User: The target is a CHAD domain superfamily protein from Pseudomonadaceae.

Target sequence: MLVDELIEQMVALEAELQACGKRLEARSDGEALHDLRVAVRRLRSILRPLRDLPDIGALEEVAAAVGHRSTSLRDTEVLIQELAARERPELGESRRQGLEAGYDALLAGPEWLLLRNALAAWPAICREARREGKLKGLGKHIRKELAKQRRKLGRELRDPNHDRHRLRVRIKRVRYAAEVYPDLSDLPDKAPKRLKEAQSALGDWHDCIQWLQRAGQEADLQPLCTAWRQALVDAEQRLDQALKPLLKAFPAD

Starting nanobody, numbered sequentially: QVQLVESGGGSVQAGGSLRLSCAASGNILDIYVIGWFRQAPGKEREGVAALLWLSLQTYYADSVKGRFTVSLDNAKNTVYLQMNSLKPEDTALYYCAARVLYSRAGLLEPEKYDYWGQGTQVTVSA

Folding the sequences together gives this model.
Amino acid sequence: MLVDELIEQMVALEAELQACGKRLEARSDGEALHDLRVAVRRLRSILRPLRDLPDIGALEEVAAAVGHRSTSLRDTEVLIQELAARERPELGESRRQGLEAGYDALLAGPEWLLLRNALAAWPAICREARREGKLKGLGKHIRKELAKQRRKLGRELRDPNHDRHRLRVRIKRVRYAAEVYPDLSDLPDKAPKRLKEAQSALGDWHDCIQWLQRAGQEADLQPLCTAWRQALVDAEQRLDQALKPLLKAFPAD
Amino acid sequence: QVQLVESGGGSVQAGGSLRLSCAASGNILDIYVIGWFRQAPGKEREGVAALLWLSLQTYYADSVKGRFTVSLDNAKNTVYLQMNSLKPEDTALYYCAARVLYSRAGLLEPEKYDYWGQGTQVTVSA
Repeated sequence: MLVDELIEQMVALEAELQACGKRLEARSDGEALHDLRVAVRRLRSILRPLRDLPDIGALEEVAAAVGHRSTSLRDTEVLIQELAARERPELGESRRQGLEAGYDALLAGPEWLLLRNALAAWPAICREARREGKLKGLGKHIRKELAKQRRKLGRELRDPNHDRHRLRVRIKRVRYAAEVYPDLSDLPDKAPKRLKEAQSALGDWHDCIQWLQRAGQEADLQPLCTAWRQALVDAEQRLDQALKPLLKAFPAD
Repeated sequence: QVQLVESGGGSVQAGGSLRLSCAASGNILDIYVIGWFRQAPGKEREGVAALLWLSLQTYYADSVKGRFTVSLDNAKNTVYLQMNSLKPEDTALYYCAARVLYSRAGLLEPEKYDYWGQGTQVTVSA
């Protein structure tokens, strides 16, 4: 039953976020922040079609705040990995101390505490909404909301003036929604494969953009810019190649 | 918000050279494309050249290809338009403009640009 499945997923995500928070606090491994963000992303994907429902939808914005607060930390982790891959690990090491302080600030911050409390309370709120009859037709509601996102993506893909940052966000939303609601997403036959390919190309493009922008503010990164500019050009070509078959997988209409 | 200030205009004889500068300030991390445009008396504003801020890829109108070169000095956040082999028909008020939208459509179309400089006059005598 859909409501029971949602409650089970939220209980599991609460436990996972708690474990990720403890791993991050302890510095027990280098994947803790990444895993925390994957859990937040999954949580947001479950909640996004629910945002307009009173009581149960408010949690999405709370989860978004944690995702937003942790973005710069994750970007720095990815940059450190890139610097090591470019045989400049000393530049990554100089940035690691800022990460440590940032982890502490995230875990002590009001956004993290609010998410933990709101997520822990969510199952009871959801059960009460069901008892009050507020969740009748929830599956149809979710299907309708996912169809809206699917149609927006189709229009953006056909717009020759599309903003690539907005397109990246839309592709991710459609793909992740299909992961958490496979039976309600109604994707065209080849769309899942094409979404994965386009998301990968947009990710590479986005990373190059971020690194070059950061080099504009952090002078010690300037020696990497020639390589990053070439990588950006290459990523844009791969992106163009990935968007054509994605467009074909989303017929007009 | 992005601010753009052009400089380097002036008078030169046909066959001569000029270098225009476009100094960018404000939210320069928002810049995706810098374009150079020109408007001759009685004519509509037209695209001359464009530079993608991060990749440094460049684009030129057919009328200036091979004669004009656009470049970026990252340290000064300044875009240059090197104009060589100037002709009287290059006489115009030259503008730089910035696009913040990450779209590659219409790189030489003035209506696709968000922020504009005041312009600098270039006059090429026969």

Expert: All structures and binding effects here are computed, and none is measured.

User: Could S55T+L101M+Y102V give the binder a tighter hold on the target?

Expert: No, the predicted hold is far looser. In the reference, the starting design, binder S55 touches target L232 and binder L101 touches target D163. The binder's Y102, in CDR3, lies against the target's H165, W205 and I209 and hydrogen bonds to its D163, R164 and Q213. The variant cannot be placed reliably, but losing that ring is a plausible cause.

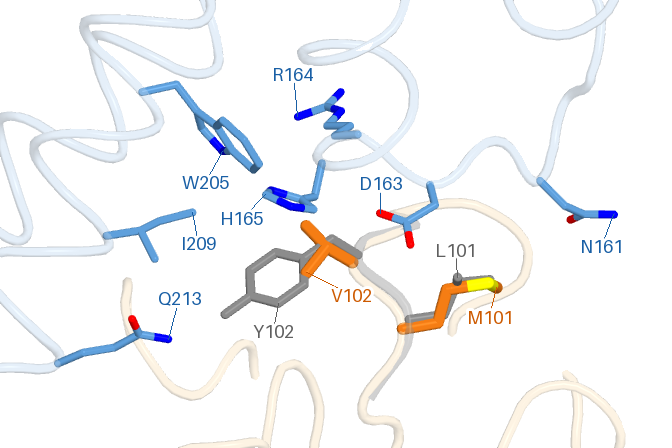
Y102V and L101M near target D163, H165 and W205, with old side chains gray, new ones orange and target residues blue. Here and below, any dashes link polar atoms that lie close in one sampled model; the text follows the consensus of the predictions, so the two can differ.

User: With S55G+L101R+Y102L, how would the binder fare?

Expert: Likely far worse than the reference, again with no dependable binding arrangement. Leucine is hydrophobic but lacks tyrosine's flat ring and hydroxyl. Binder Y102 remains a suspect, though neither step isolates it.

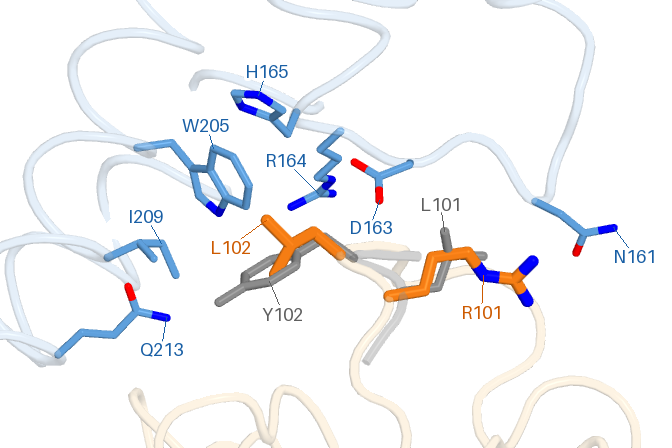
Y102L and L101R near target D163, H165 and W205.

User: Is A105S a stronger binder, a weaker binder or no change?

Expert: Essentially no predicted change, so the reference stays. Serine keeps alanine's contact with N161 in the target's loop and adds a hydrogen bond to it, as does binder K112. Binder Y102 loses its bond to target Q213, so gains and losses may cancel.

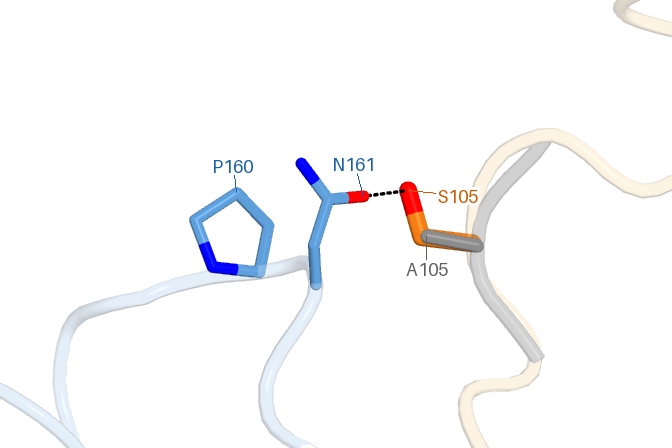
A105S beside target P160 and N161.

User: How would binding shift with S55A+S103N+K112G?

Expert: It would likely weaken. Binder S103 hydrogen bonds to the backbone of target N161, whereas asparagine only touches that residue. Binder A55 and G112 make little contact, and R104 loses its salt bridge to target E236. New hydrogen bonds elsewhere apparently fail to compensate.

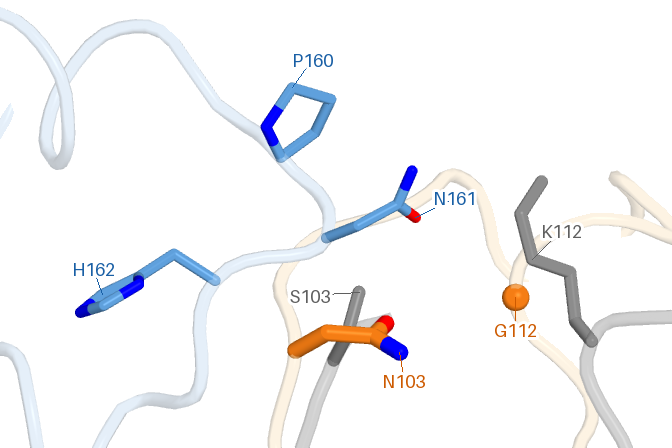
S103N and K112G near target P160, N161 and H162.

User: Does S55D+L56W leave binding intact?

Expert: No, it is predicted to impair binding severely. The original CDR2 residues rest against target L232 and R229, while the variant has no trustworthy placement. Aspartate might be repelled by target E236, or tryptophan might be too bulky.

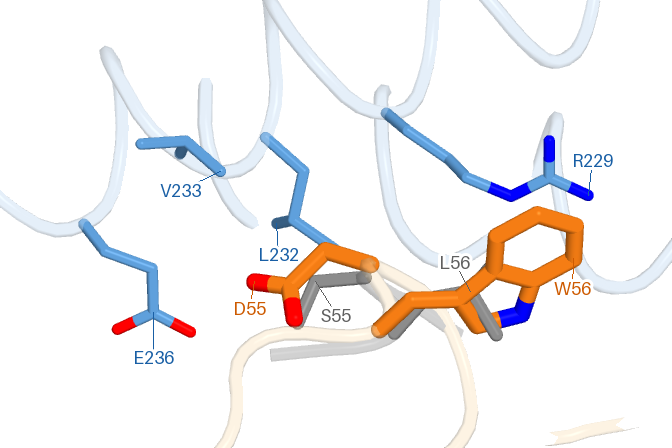
S55D and L56W near target R229, L232 and E236.

User: Does the S55Y variant bind less or more avidly than the reference?

Expert: More avidly, by prediction, and it becomes the reference. Serine only touches target L232. Tyrosine keeps that contact, lies against target E236 and hydrogen bonds to both E236 and target W205. Its reach and hydroxyl seem to outweigh losing the contact of binder Q57 with target V233 and the bond from binder Y102 to target Q213.

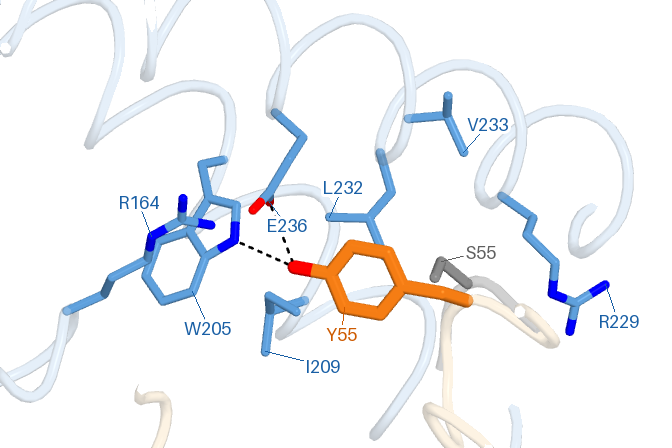
S55Y among target W205, L232 and E236.

User: Could L101R tighten the hold?

Expert: No, a looser hold is expected. Leucine rests against target D163, while arginine only grazes D163 and N161, forming no salt bridge despite the nearby acid. Its binder neighbours Y102 and S103 gain hydrogen bonds, so the contacts explain the decline only partly.

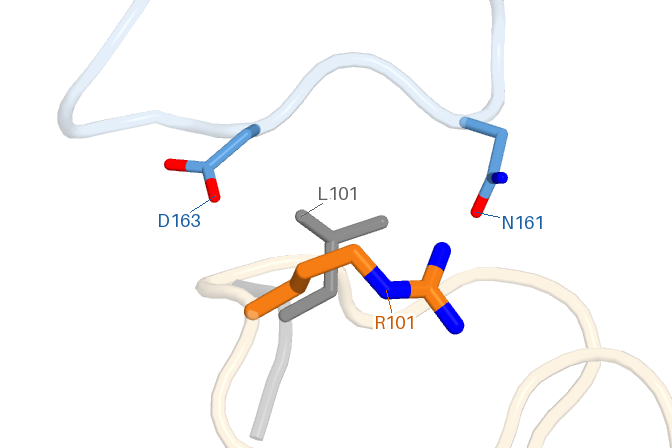
L101R near target N161 and D163.

User: How would a binder carrying Y55I+L101H fare?

Expert: Likely far worse than the reference. Histidine preserves leucine's contact with target D163. Isoleucine touches target L232 and V233 but cannot make tyrosine's hydrogen bonds to W205 and E236. That loss is the more visible explanation, though the edits come together.

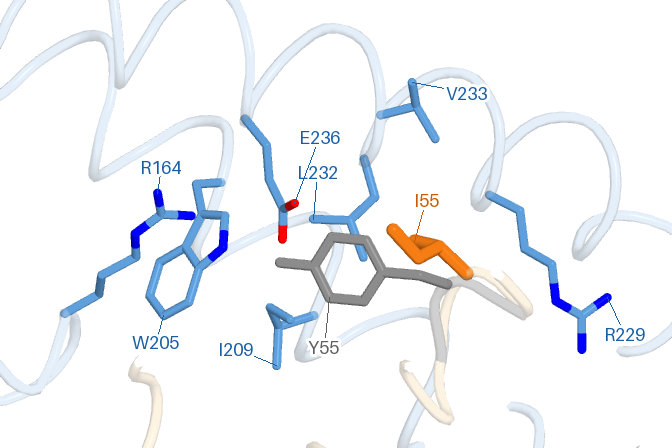
Y55I near target W205, L232, V233 and E236.

User: Where does L54Y+A105Y+K112L belong: stronger, weaker or unchanged?

Expert: Among the predicted stronger binders, and all three edits enter the reference. Binder Y54 retains leucine's contacts with target I209 and L212 and its backbone bond to R229, while also touching and hydrogen bonding to target Q213. Binder Y105 meets target P160 and N161 as alanine does, and L112, like lysine, only brushes N161. Binder Y102 and S103 also gain hydrogen bonds. Y54 suits this partly greasy, partly polar patch, but cannot take sole credit.

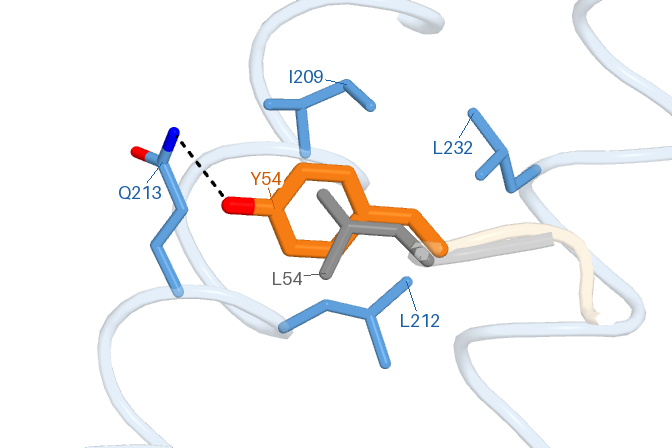
L54Y among target I209, L212 and Q213.

User: What would Y55Q+S103L do to binding?

Expert: It would probably weaken it greatly, and the modelled complex is too uncertain to read. Glutamine removes the ring that reaches target W205 and E236, and leucine lacks serine's hydroxyl for bonding to target N161. Either could matter.

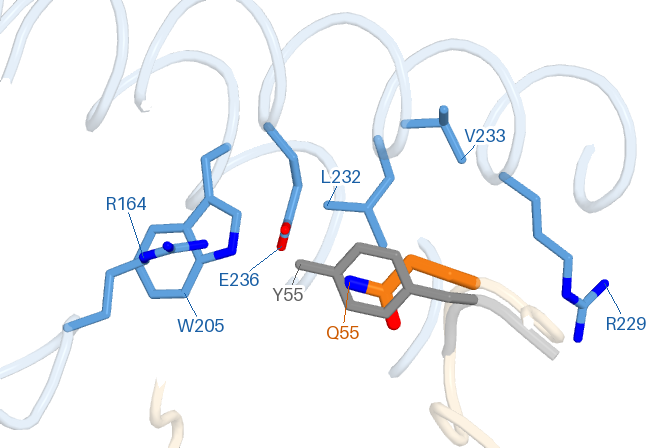
Y55Q near target W205, L232 and E236.

User: Does binding stay intact with Y32Q?

Expert: No, predicted binding suffers badly. Binder Y32, in CDR1, leans on target W205, whereas glutamine merely skims target H165. Binder Y102 and S103 also lose their bonds to target Q213 and N161, although S103 gains one to the backbone of P160. The tyrosine may therefore help position CDR3 as well as touching the target.

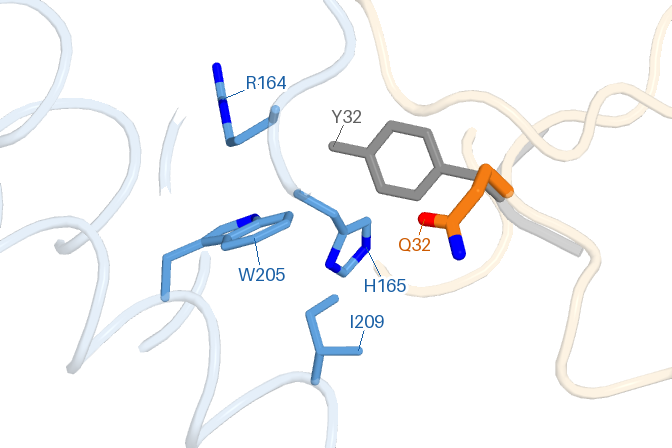
Y32Q near target H165 and W205.

User: Is binding less or more avid with Y32N+Y54I?

Expert: Much less avid, in the prediction. No credible arrangement emerges to show new contacts. The edits remove the ring beside target W205 and the one reaching target Q213, and the previous step suggests that losing binder Y32 could suffice.

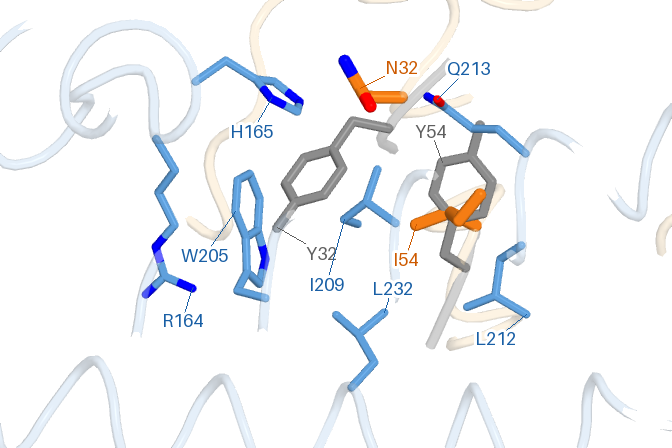
Y54I and Y32N near target W205, I209, L212 and Q213.

User: Could L101R+E109R give a tighter hold?

Expert: Yes, the computed hold is tighter, and both edits join the reference. The contacts do not explain it: binder R101 again trades leucine's contact for a glancing approach to target D163 and N161, and neither residue at binder position 109 steadily meets the target. L101R alone fares worse against an earlier reference, so E109R, the intervening edits or their combination may make the difference.

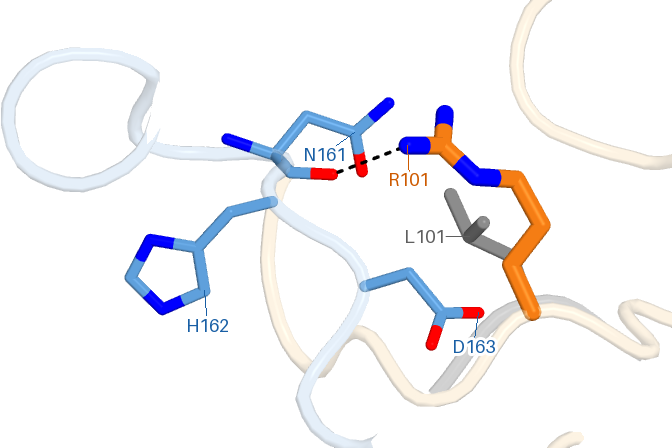
L101R near target N161, H162 and D163.

User: How would the binder do with Y32F+Y55R?

Expert: Likely far worse than the reference. Binder R55 forms a salt bridge with target E236 and touches V233, but gives up tyrosine's links to W205 and L232. Binder F32 keeps a ring yet has no lasting target contact. Charge pairing apparently cannot make up for the two tyrosines.

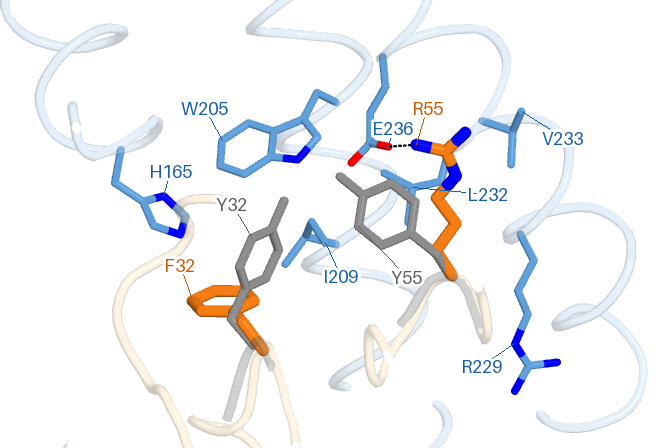
Y55R and Y32F near target W205, V233 and E236.

User: Which bin fits Y55H+R104N: stronger, weaker or no change?

Expert: About no predicted change, so the reference stands. Binder H55 preserves the contacts with target L232 and E236 and the hydrogen bond to E236, though not the one to W205. Binder N104 swaps arginine's salt bridge with E236 for a hydrogen bond and removes a positive charge near target R164. Binder Y32 also moves from W205 to bond with E236. These trades may balance.

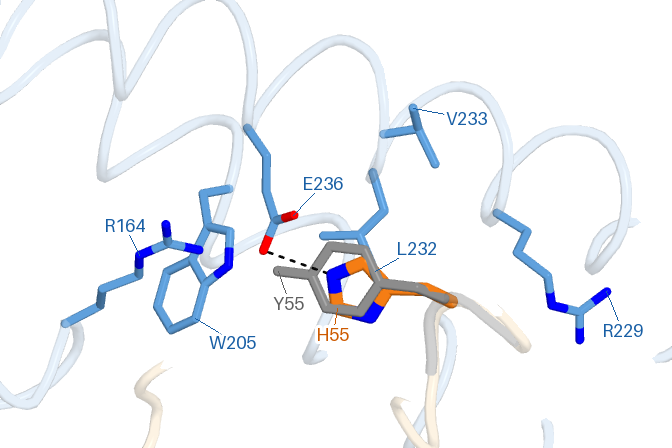
Y55H near target W205, L232 and E236.

User: How would binding respond to S103H?

Expert: It would likely weaken. Histidine still touches target N161 but loses serine's hydrogen bond. Binder Y102 loses its links to target H165 and Q213, and binder Y32 shifts from W205 to H165 and I209. The larger side chain probably unsettles the loop.

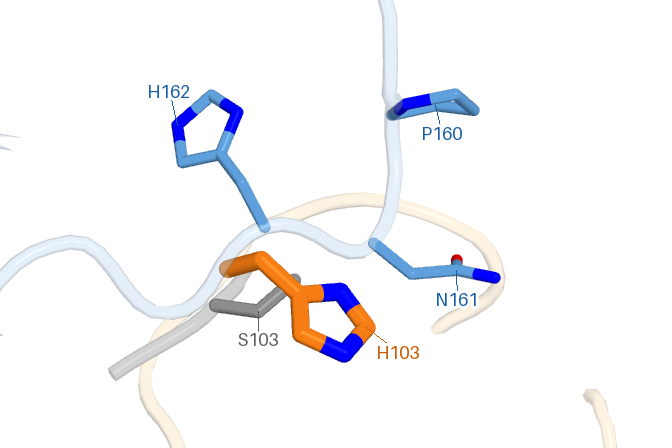
S103H beside target P160, N161 and H162.

User: Which design is best overall?

Expert: The one carrying L54Y+S55Y+L101R+A105Y+E109R+K112L. It is predicted to bind far better than the start, with a confidently modelled interface.

Final sequence: QVQLVESGGGSVQAGGSLRLSCAASGNILDIYVIGWFRQAPGKEREGVAALLWYYLQTYYADSVKGRFTVSLDNAKNTVYLQMNSLKPEDTALYYCAARVRYSRYGLLRPELYDYWGQGTQVTVSA

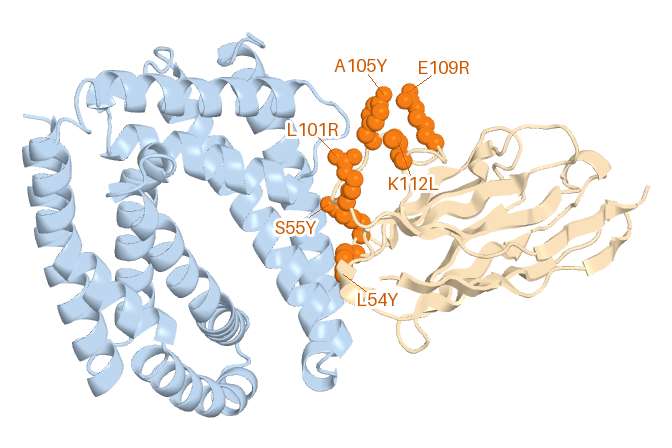
The final complex, with the target pale blue, the binder pale orange and side chains that differ from the start as orange spheres.

User: What does this target want from a binder?

Expert: The predictions favor rings that can also hydrogen bond, set against the target's helices. Binder Y55 has the clearest support, spanning target W205, L232 and E236, and histidine there is tolerated alongside R104N. Binder Y32 belongs near W205, Y54 fits target I209, L212 and Q213, and Y102 links the target's D163 and R164 to H165, W205 and Q213, although the last two tyrosines are never edited alone.

Against the target's loop, the predictions favor a small hydroxyl side chain at binder position 103, bonding to N161, while position 105 accepts small or large residues. Binder R104 pairs with target E236 but appears replaceable, and R101 and R109 are supported only together.

They disfavor glutamine at binder position 32 and histidine at 103. Variants with a non-aromatic replacement at 55 or 102 also fare poorly, though always with other edits present. An added hydrogen bond or salt bridge does not by itself ensure better predicted binding.